The target was an SP-RING-type domain-containing protein from the tick Amblyomma americanum, possibly a single domain of it, and the binder was a 114-residue nanobody.

Target sequence: MFLPTCASCGVQVSLDCPLAQRTINIPCRGVRCGHAQCFDVYSYLGCHEATLEPSWCCPVCREKVFVQDIRVDVFTLNILIRAGARFNAVELRADGSCEFPTSGDDRNVSGGKDSSAKAEAAP

Starting nanobody: QVQLVETGGGLVQPGGSLRLSCTASGFTGSIYFMTWYRQAPGKQRELVAVILSINDDSNYTDSVRGRFTISRDNTKNMVYLQMNSLKPEDTAVYYCNVNQDRSWGQGTQVTVSS

Structure prediction before any mutation:
């Protein structure tokens, strides 16, 4: 019997804004967004106010997010405060806890790519 | 050279209320959001509340939700924290911040003791 990754089933969430590709300053989602990933309020407003035909679509799920739909995410804001400049991602676990990548003896940077994915490329 | 001045702290009994104020000056841009933090003795500073300037959306850490209200003066760069139903665990130095700037004020002490 194995638990198929629920114990390791964290969802990795970027602390970089998917629009600006830099650290989120003011983390937000739209009221209808069903994902953990946040984007930056300022980047989102700047992007849509600068275009002739703004979509007002979430960069993650494409739901409509007008200004009145924007909601600040205190959970992600707390994570950004804890991360400081040290991390650009966090793992969110099913129990609501979060975990930063370790920097001790964890060598996942040196083996960051999946070795099985490389083996799959050679059938 | 952002300057933040927090006022309104004091000693209050459990169940009491206080209203904190914060004045921000010396900044050279627009304020997009304002926050309150607190730091209890021997603990790390923690977020309390946040408000967005664009739509006044506000949010709170779970321990204060329903008891505290963040607000701001639309015509001034001031933020307030109305604290109701105060508990001993709310005892801390309270700090405001704007745009997550690196500058911090001296804070204002809130002590809830019977």
């Amino acid at each position: 019997m194995f638990l198929p990754t629920c114990a390791s089933c964290g969802v990795q969430v970027s602390l970089d804004c998917p629009l600006a590709q830099r650290t989120i300053n003011i983390p937000c989602r739209g009221v209808r967004c069903g994902h953990a990933q946040c984007f930056d309020v300022y980047s989102y407003l700047g992007c849509h106010e600068a275009t002739l035909e703004p979509s007002w679509c979430c960069p993650v799920c494409r739901e409509k997010v007008f200004v009145q739909d924007i909601r600040v995410d205190v959970f992600t804001l707390n994570i950004l405060i804890r991360a400081g400049a040290r991390f650009n991602a966090v793992e969110l676990r099913a129990d609501g806890s979060c975990e930063f990548p370790t920097s001790g003896d964890d060598r996942n940077v040196s083996g960051g790519k999946d070795s099985s994915a490389k083996a799959e490329a050679a059938p | 050279q952002v300057q933040l001045v927090e006022t309104g702290g004091g000693l209050v009994q459990p169940g009491g209320s206080l209203r904190l104020s914060c004045t921000a000056s010396g900044f050279t841009g627009s304020i997009y959001f304002m926050t309150w933090y607190r730091q209890a003795p021997g603990k790390q500073r923690e977020l309390v509340a946040v408000i967005l300037s664009i739509n006044d959306d506000s949010n709170y850490t779970d321990s204060v939700r329903g008891r505290f209200t963040i607000s701001r003066d639309n015509t001034k760069n001031m933020v307030y924290l109305q604290m109701n139903s105060l508990k001993p665990e709310d005892t801390a130095v309270y700090y405001c911040n704007v745009n997550q700037d690196r500058s911090w004020g001296q804070g204002t002490q809130v002590t809830v003791s019977s």

Residues are numbered sequentially along each chain, not by an antibody scheme. All structures and outcomes here came from model predictions, not from experiments.

The site on the target combined a strand (Ile70, Arg71, Val72) with loop residues such as Ile26 and largely hydrophobic helical surfaces, including Val41, Tyr42, Leu45, Val67, Val74, Leu77 and Ile81. The nanobody's CDR2 lay along the strand, its CDR1 met Ile26 and Tyr42, and its framework covered the helix bearing Val74 and Ile81.

## Step 1: Gln100Tyr

Following Gln100Tyr in CDR3, predicted affinity fell sharply relative to the starting design, which remained the current lead. Gln100 had only grazed the target's Asn25 and Leu77, yet with tyrosine the nanobody could not be placed reliably. The larger ring may have been hard to accommodate, but such faint contacts did not explain so large a loss.

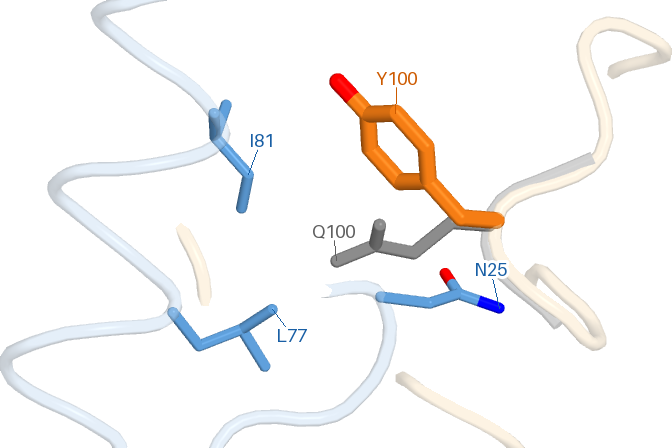
Gln100Tyr laid onto the earlier pose, with the old side chain gray, the new one orange, and target residues Asn25, Leu77 and Ile81 blue. Each close-up shows one of several predicted models, with close polar atoms joined by dashes; the text goes by what most predictions agree on, which may be fewer bonds.

## Step 2: Asn55Asp

With Asn55Asp in CDR2, the modelled complex showed severely impaired binding, and the mutation was dropped. Asn55 had hydrogen-bonded to the target backbone at Val67 and Ile70, whereas the variant had no dependable binding mode. Aspartate has nearly the same shape, but it is charged and cannot donate hydrogen bonds to backbone carbonyls, which suggested that the amide mattered.

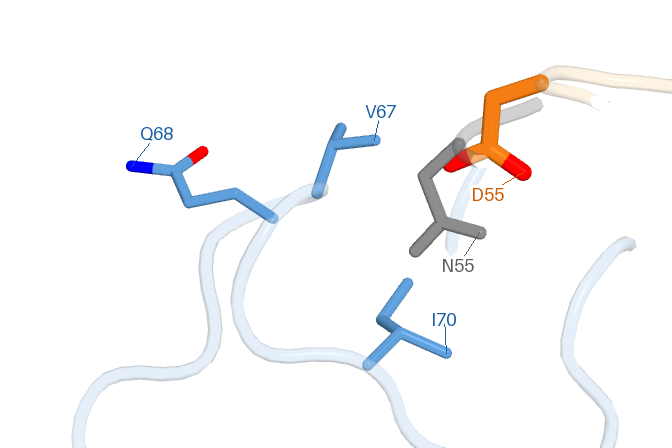
Asn55Asp beside target residues Val67, Gln68 and Ile70.

## Step 3: Asn59Leu

Introduced into the current lead, Asn59Leu in CDR2 produced a large loss in predicted binding and was not kept. Asn59 had hydrogen-bonded to the backbone of the target's Val72 while resting against Val74. Leucine cannot make that side-chain bond, a likely reason why no well-defined complex emerged.

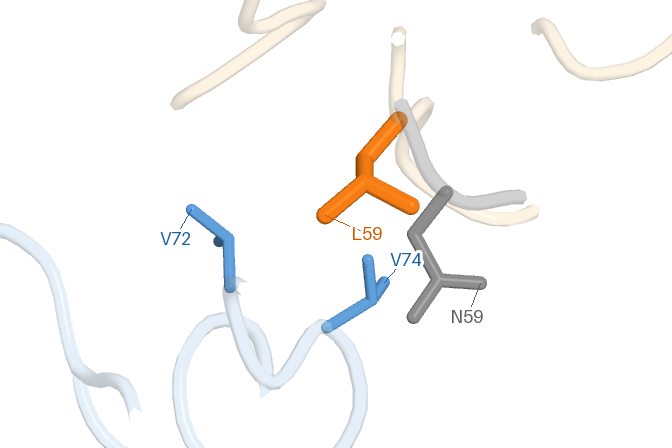
Asn59Leu with target residues Val72 and Val74.

## Step 4: Asp57Leu

Computed affinity decreased steeply after Asp57Leu in CDR2, so the current lead stood. Asp57 had lain against the target's Arg71, formed a salt bridge with it and hydrogen-bonded to the Val72 backbone. With leucine the nanobody's placement became uncertain, probably because a hydrocarbon side chain could replace neither polar interaction.

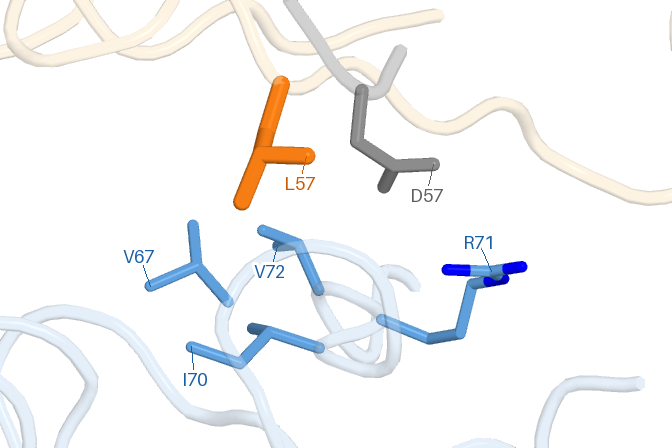
Asp57Leu near target residues Val67, Ile70, Arg71 and Val72.

## Step 5: Leu52Val

Following Leu52Val in CDR2, the complex showed much weaker predicted binding, and leucine stayed. Leu52 had nestled against the target's Ile70 and Val72, while the variant found no convincing position. Valine is also hydrophobic, but being shorter and branched nearer the backbone, it may have failed to reach the strand.

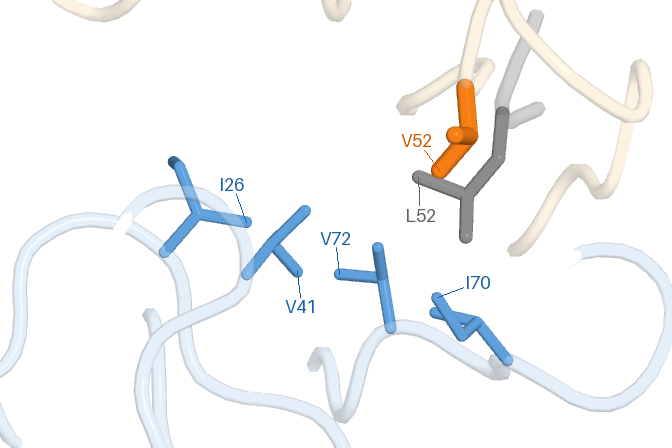
Leu52Val among target residues Ile26, Val41, Ile70 and Val72.

## Step 6: Asn59Glu

Placed in the current lead, Asn59Glu produced a loss in modelled binding and was set aside. Glutamate touched the target's Val72 and Val74 but lacked asparagine's hydrogen bond to the Val72 backbone, and the binder's Asp57 lost its salt bridge to Arg71.

Elsewhere, the binder's Ser30 gained a hydrogen bond to the target's Glu49, and its Tyr32 gained contacts with Gly46 and Glu49. These additions apparently did not make up for the polar interactions lost along the strand.

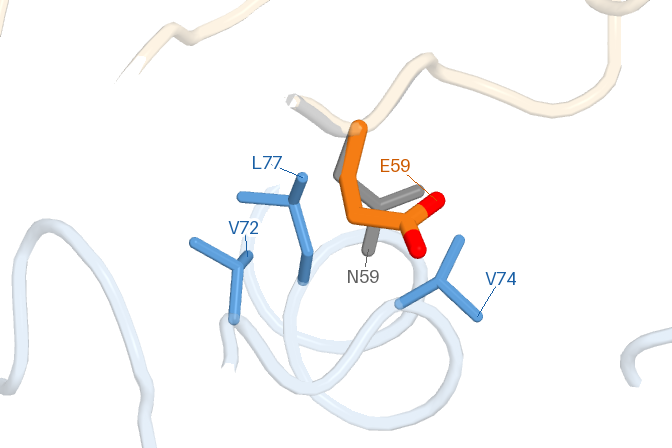
Asn59Glu, with the old binder laid onto the new pose, beside target residues Val72, Val74 and Leu77.

## Step 7: Tyr32Phe

Predicted affinity increased following Tyr32Phe in CDR1, and this variant became the current lead. Tyr32 had contacted only the target's Tyr42, whereas phenylalanine also reached Ile26, Val41 and Leu45. The two side chains differ by a hydroxyl at the tip of a rigid ring, and removing it plausibly let the ring settle into this hydrophobic patch.

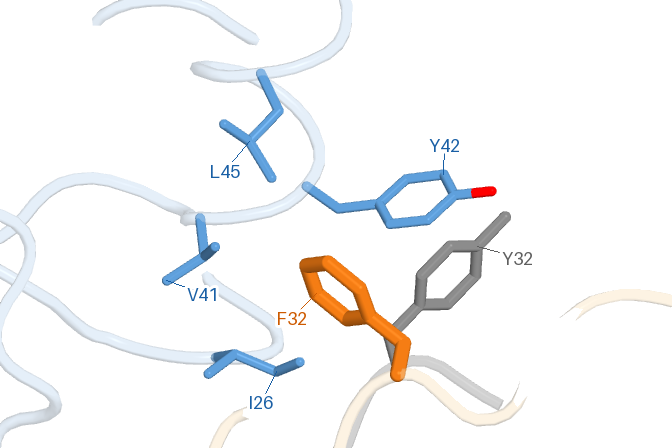
Tyr32Phe with target residues Ile26, Val41, Tyr42 and Leu45.

## Step 8: Asp57Trp

After Asp57Trp was added to the Phe32 design, the complex showed greatly impaired computed binding, and aspartate was retained. No trustworthy arrangement replaced the one in which Asp57 held the target's Arg71 and the Val72 backbone. Tryptophan can stack against arginine, but its bulky, neutral ring seemed a poor substitute for a small carboxylate.

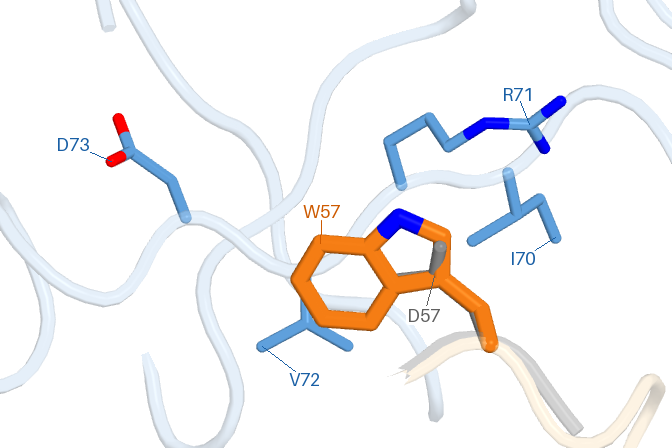
Asp57Trp laid onto the earlier pose, with target residues Ile70, Arg71, Val72 and Asp73.

## Step 9: Ile31Leu

Introduced into the current lead, Ile31Leu in CDR1 produced a gain in predicted binding and was carried forward alongside Phe32. Neither isoleucine nor leucine made lasting contact with the target, so the contacts did not explain the gain. An effect on the loop presenting the neighbouring Phe32 was one possibility.

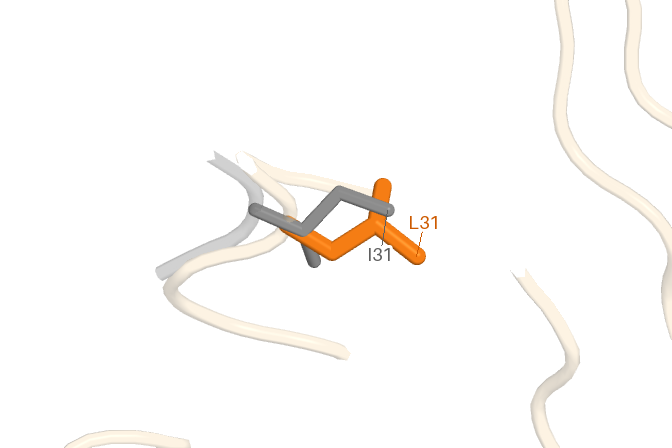
Ile31Leu, with no target residue close enough to be drawn.

## Step 10: Asn55Leu

With the current lead as reference, expected affinity dropped heavily following Asn55Leu, which was discarded. Asparagine had touched the target's Val67 and hydrogen-bonded to the backbone there and at Ile70; the leucine variant could not be positioned with confidence. Since an uncharged replacement fared badly too, the missing amide looked a better explanation than aspartate's charge alone.

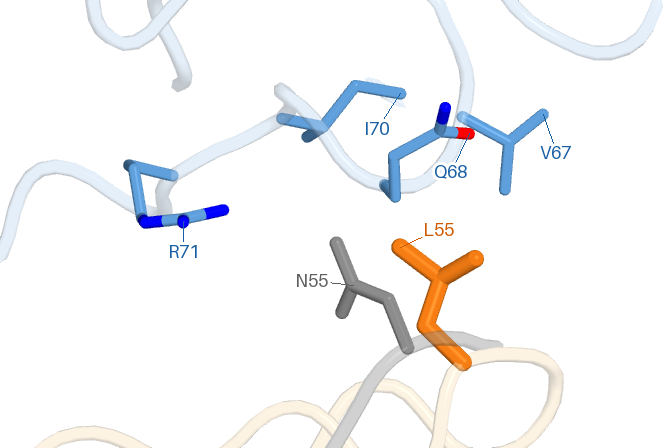
Asn55Leu near target residues Val67, Gln68, Ile70 and Arg71.

## Step 11: Ile54Pro

Following Ile54Pro in CDR2, the modelled complex bound far less well, leaving the current lead in place. Ile54 had leaned on the target's Leu45 and Val67, but proline merely brushed Val67, and the nanobody shifted on the target. Proline's shorter reach and its constraint on the loop backbone could both have contributed.

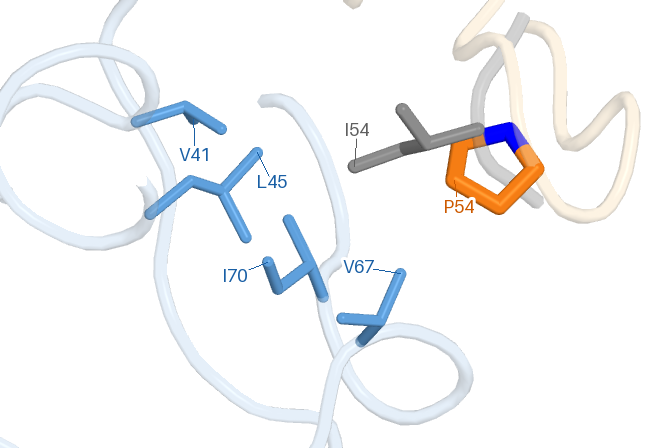
Ile54Pro with target residues Val41, Leu45, Val67 and Ile70.

## Step 12: Phe32Tyr

Made in the current lead, the reversion Phe32Tyr produced a large loss in computed binding, so phenylalanine stayed. Tyrosine kept contact with the target's Tyr42 but gave up Ile26, Val41 and Leu45, and the binder's Val50 lost touch with Val74. The preference for phenylalanine over tyrosine thus held with Leu31 present.

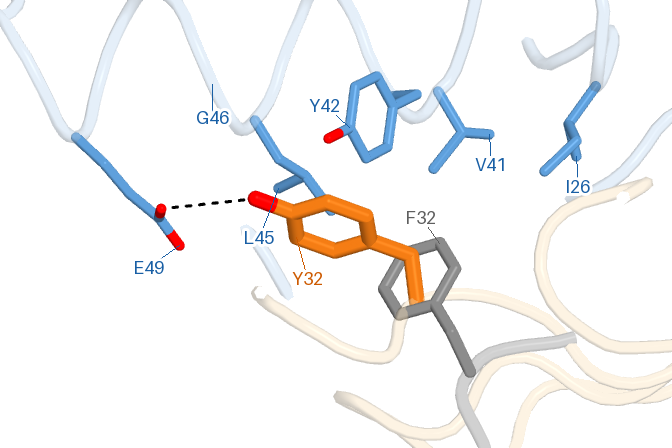
Phe32Tyr among target residues Ile26, Val41, Tyr42, Leu45, Gly46 and Glu49.

## Step 13: Asp57Ile

Predicted affinity after Asp57Ile fell far below that of the current lead, and the mutation was rejected. Isoleucine could supply neither the salt bridge to the target's Arg71 nor the hydrogen bond to Val72, and the binding geometry was left unresolved. As with leucine and tryptophan, loss of the carboxylate was the likely cause.

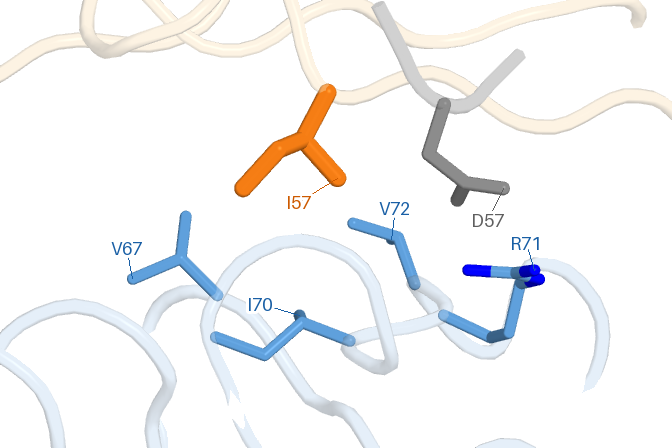
Asp57Ile beside target residues Val67, Ile70, Arg71 and Val72.

## Step 14: Phe32Arg

With Phe32Arg, the complex showed essentially unchanged predicted binding, and the current lead kept phenylalanine. Arginine touched only the target's Tyr42, losing Ile26, Val41 and Leu45, while the binder's Ile54 gained a contact with Tyr42. That gain or arginine's flexibility may have compensated. Tyrosine had made equally narrow contacts and fared much worse, so coverage of the patch could not alone explain this position.

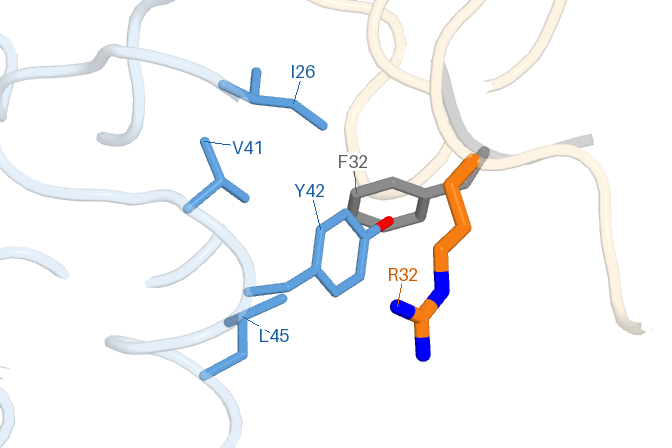
Phe32Arg with target residues Ile26, Val41, Tyr42 and Leu45.

## Step 15: Ile54Val

Introduced into the current lead, Ile54Val produced little net change in modelled binding and was not adopted. Valine preserved isoleucine's contacts with the target's Leu45 and Val67. Set beside the proline result, this suggested that a smaller side chain sufficed as long as those contacts survived.

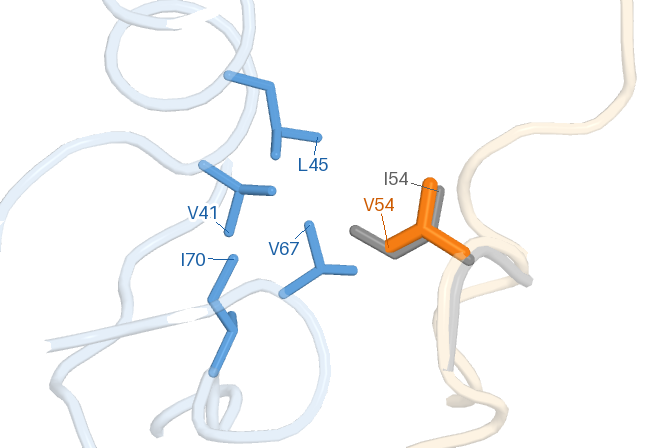
Ile54Val near target residues Val41, Leu45, Val67 and Ile70.

## Step 16: Asn59Ile

Computed affinity decreased greatly following Asn59Ile, and asparagine was kept. Asn59 had bonded to the target's Val72 backbone and touched Val74, whereas the isoleucine variant had no reliable placement. Leucine, glutamate and isoleucine all lack asparagine's amide, which pointed to its hydrogen bond as the important feature.

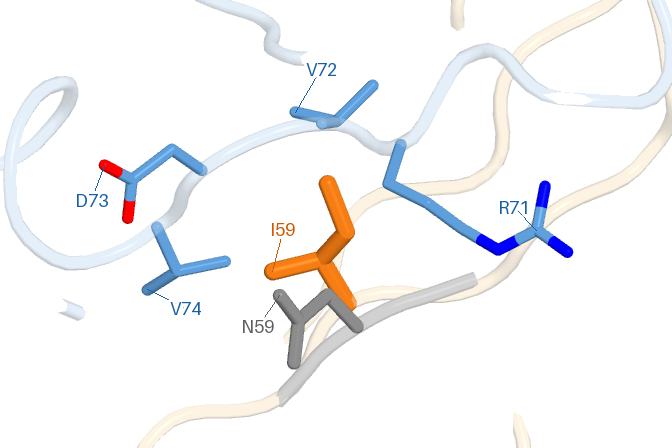
Asn59Ile laid onto the earlier pose, with target residues Arg71, Val72, Asp73 and Val74.

## The resulting design

The best design carried Ile31Leu and Tyr32Phe. It was predicted to bind far better than the starting nanobody, and its interface was modelled with confidence.

Final sequence: QVQLVETGGGLVQPGGSLRLSCTASGFTGSLFFMTWYRQAPGKQRELVAVILSINDDSNYTDSVRGRFTISRDNTKNMVYLQMNSLKPEDTAVYYCNVNQDRSWGQGTQVTVSS

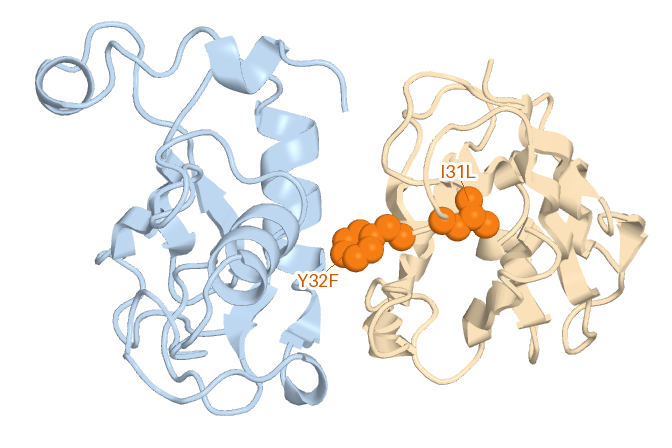
The whole final complex, with the target pale blue, the binder pale orange and the side chains changed by Ile31Leu and Tyr32Phe as orange spheres.

The predictions favored a binder that met the target's strand with short polar side chains: amides at Asn55 and Asn59 for backbone hydrogen bonds, and a carboxylate at Asp57 for the target's Arg71 and Val72. Around these they favored hydrophobic residues, with leucine at binder position 52 and isoleucine or valine at 54. In CDR1 they preferred leucine at 31 and phenylalanine at 32, where arginine did about as well. The binder's Phe33, Tyr37, Leu47 and Val50 supplied further packing but were never varied, and its Gln100 ended up hydrogen-bonded to the target's Asn25.

The changes to avoid, by these predictions, were hydrophobic replacements at binder positions 55, 57 and 59, acidic ones at 55 and 59, valine at 52, proline at 54, and tyrosine at 32 or 100.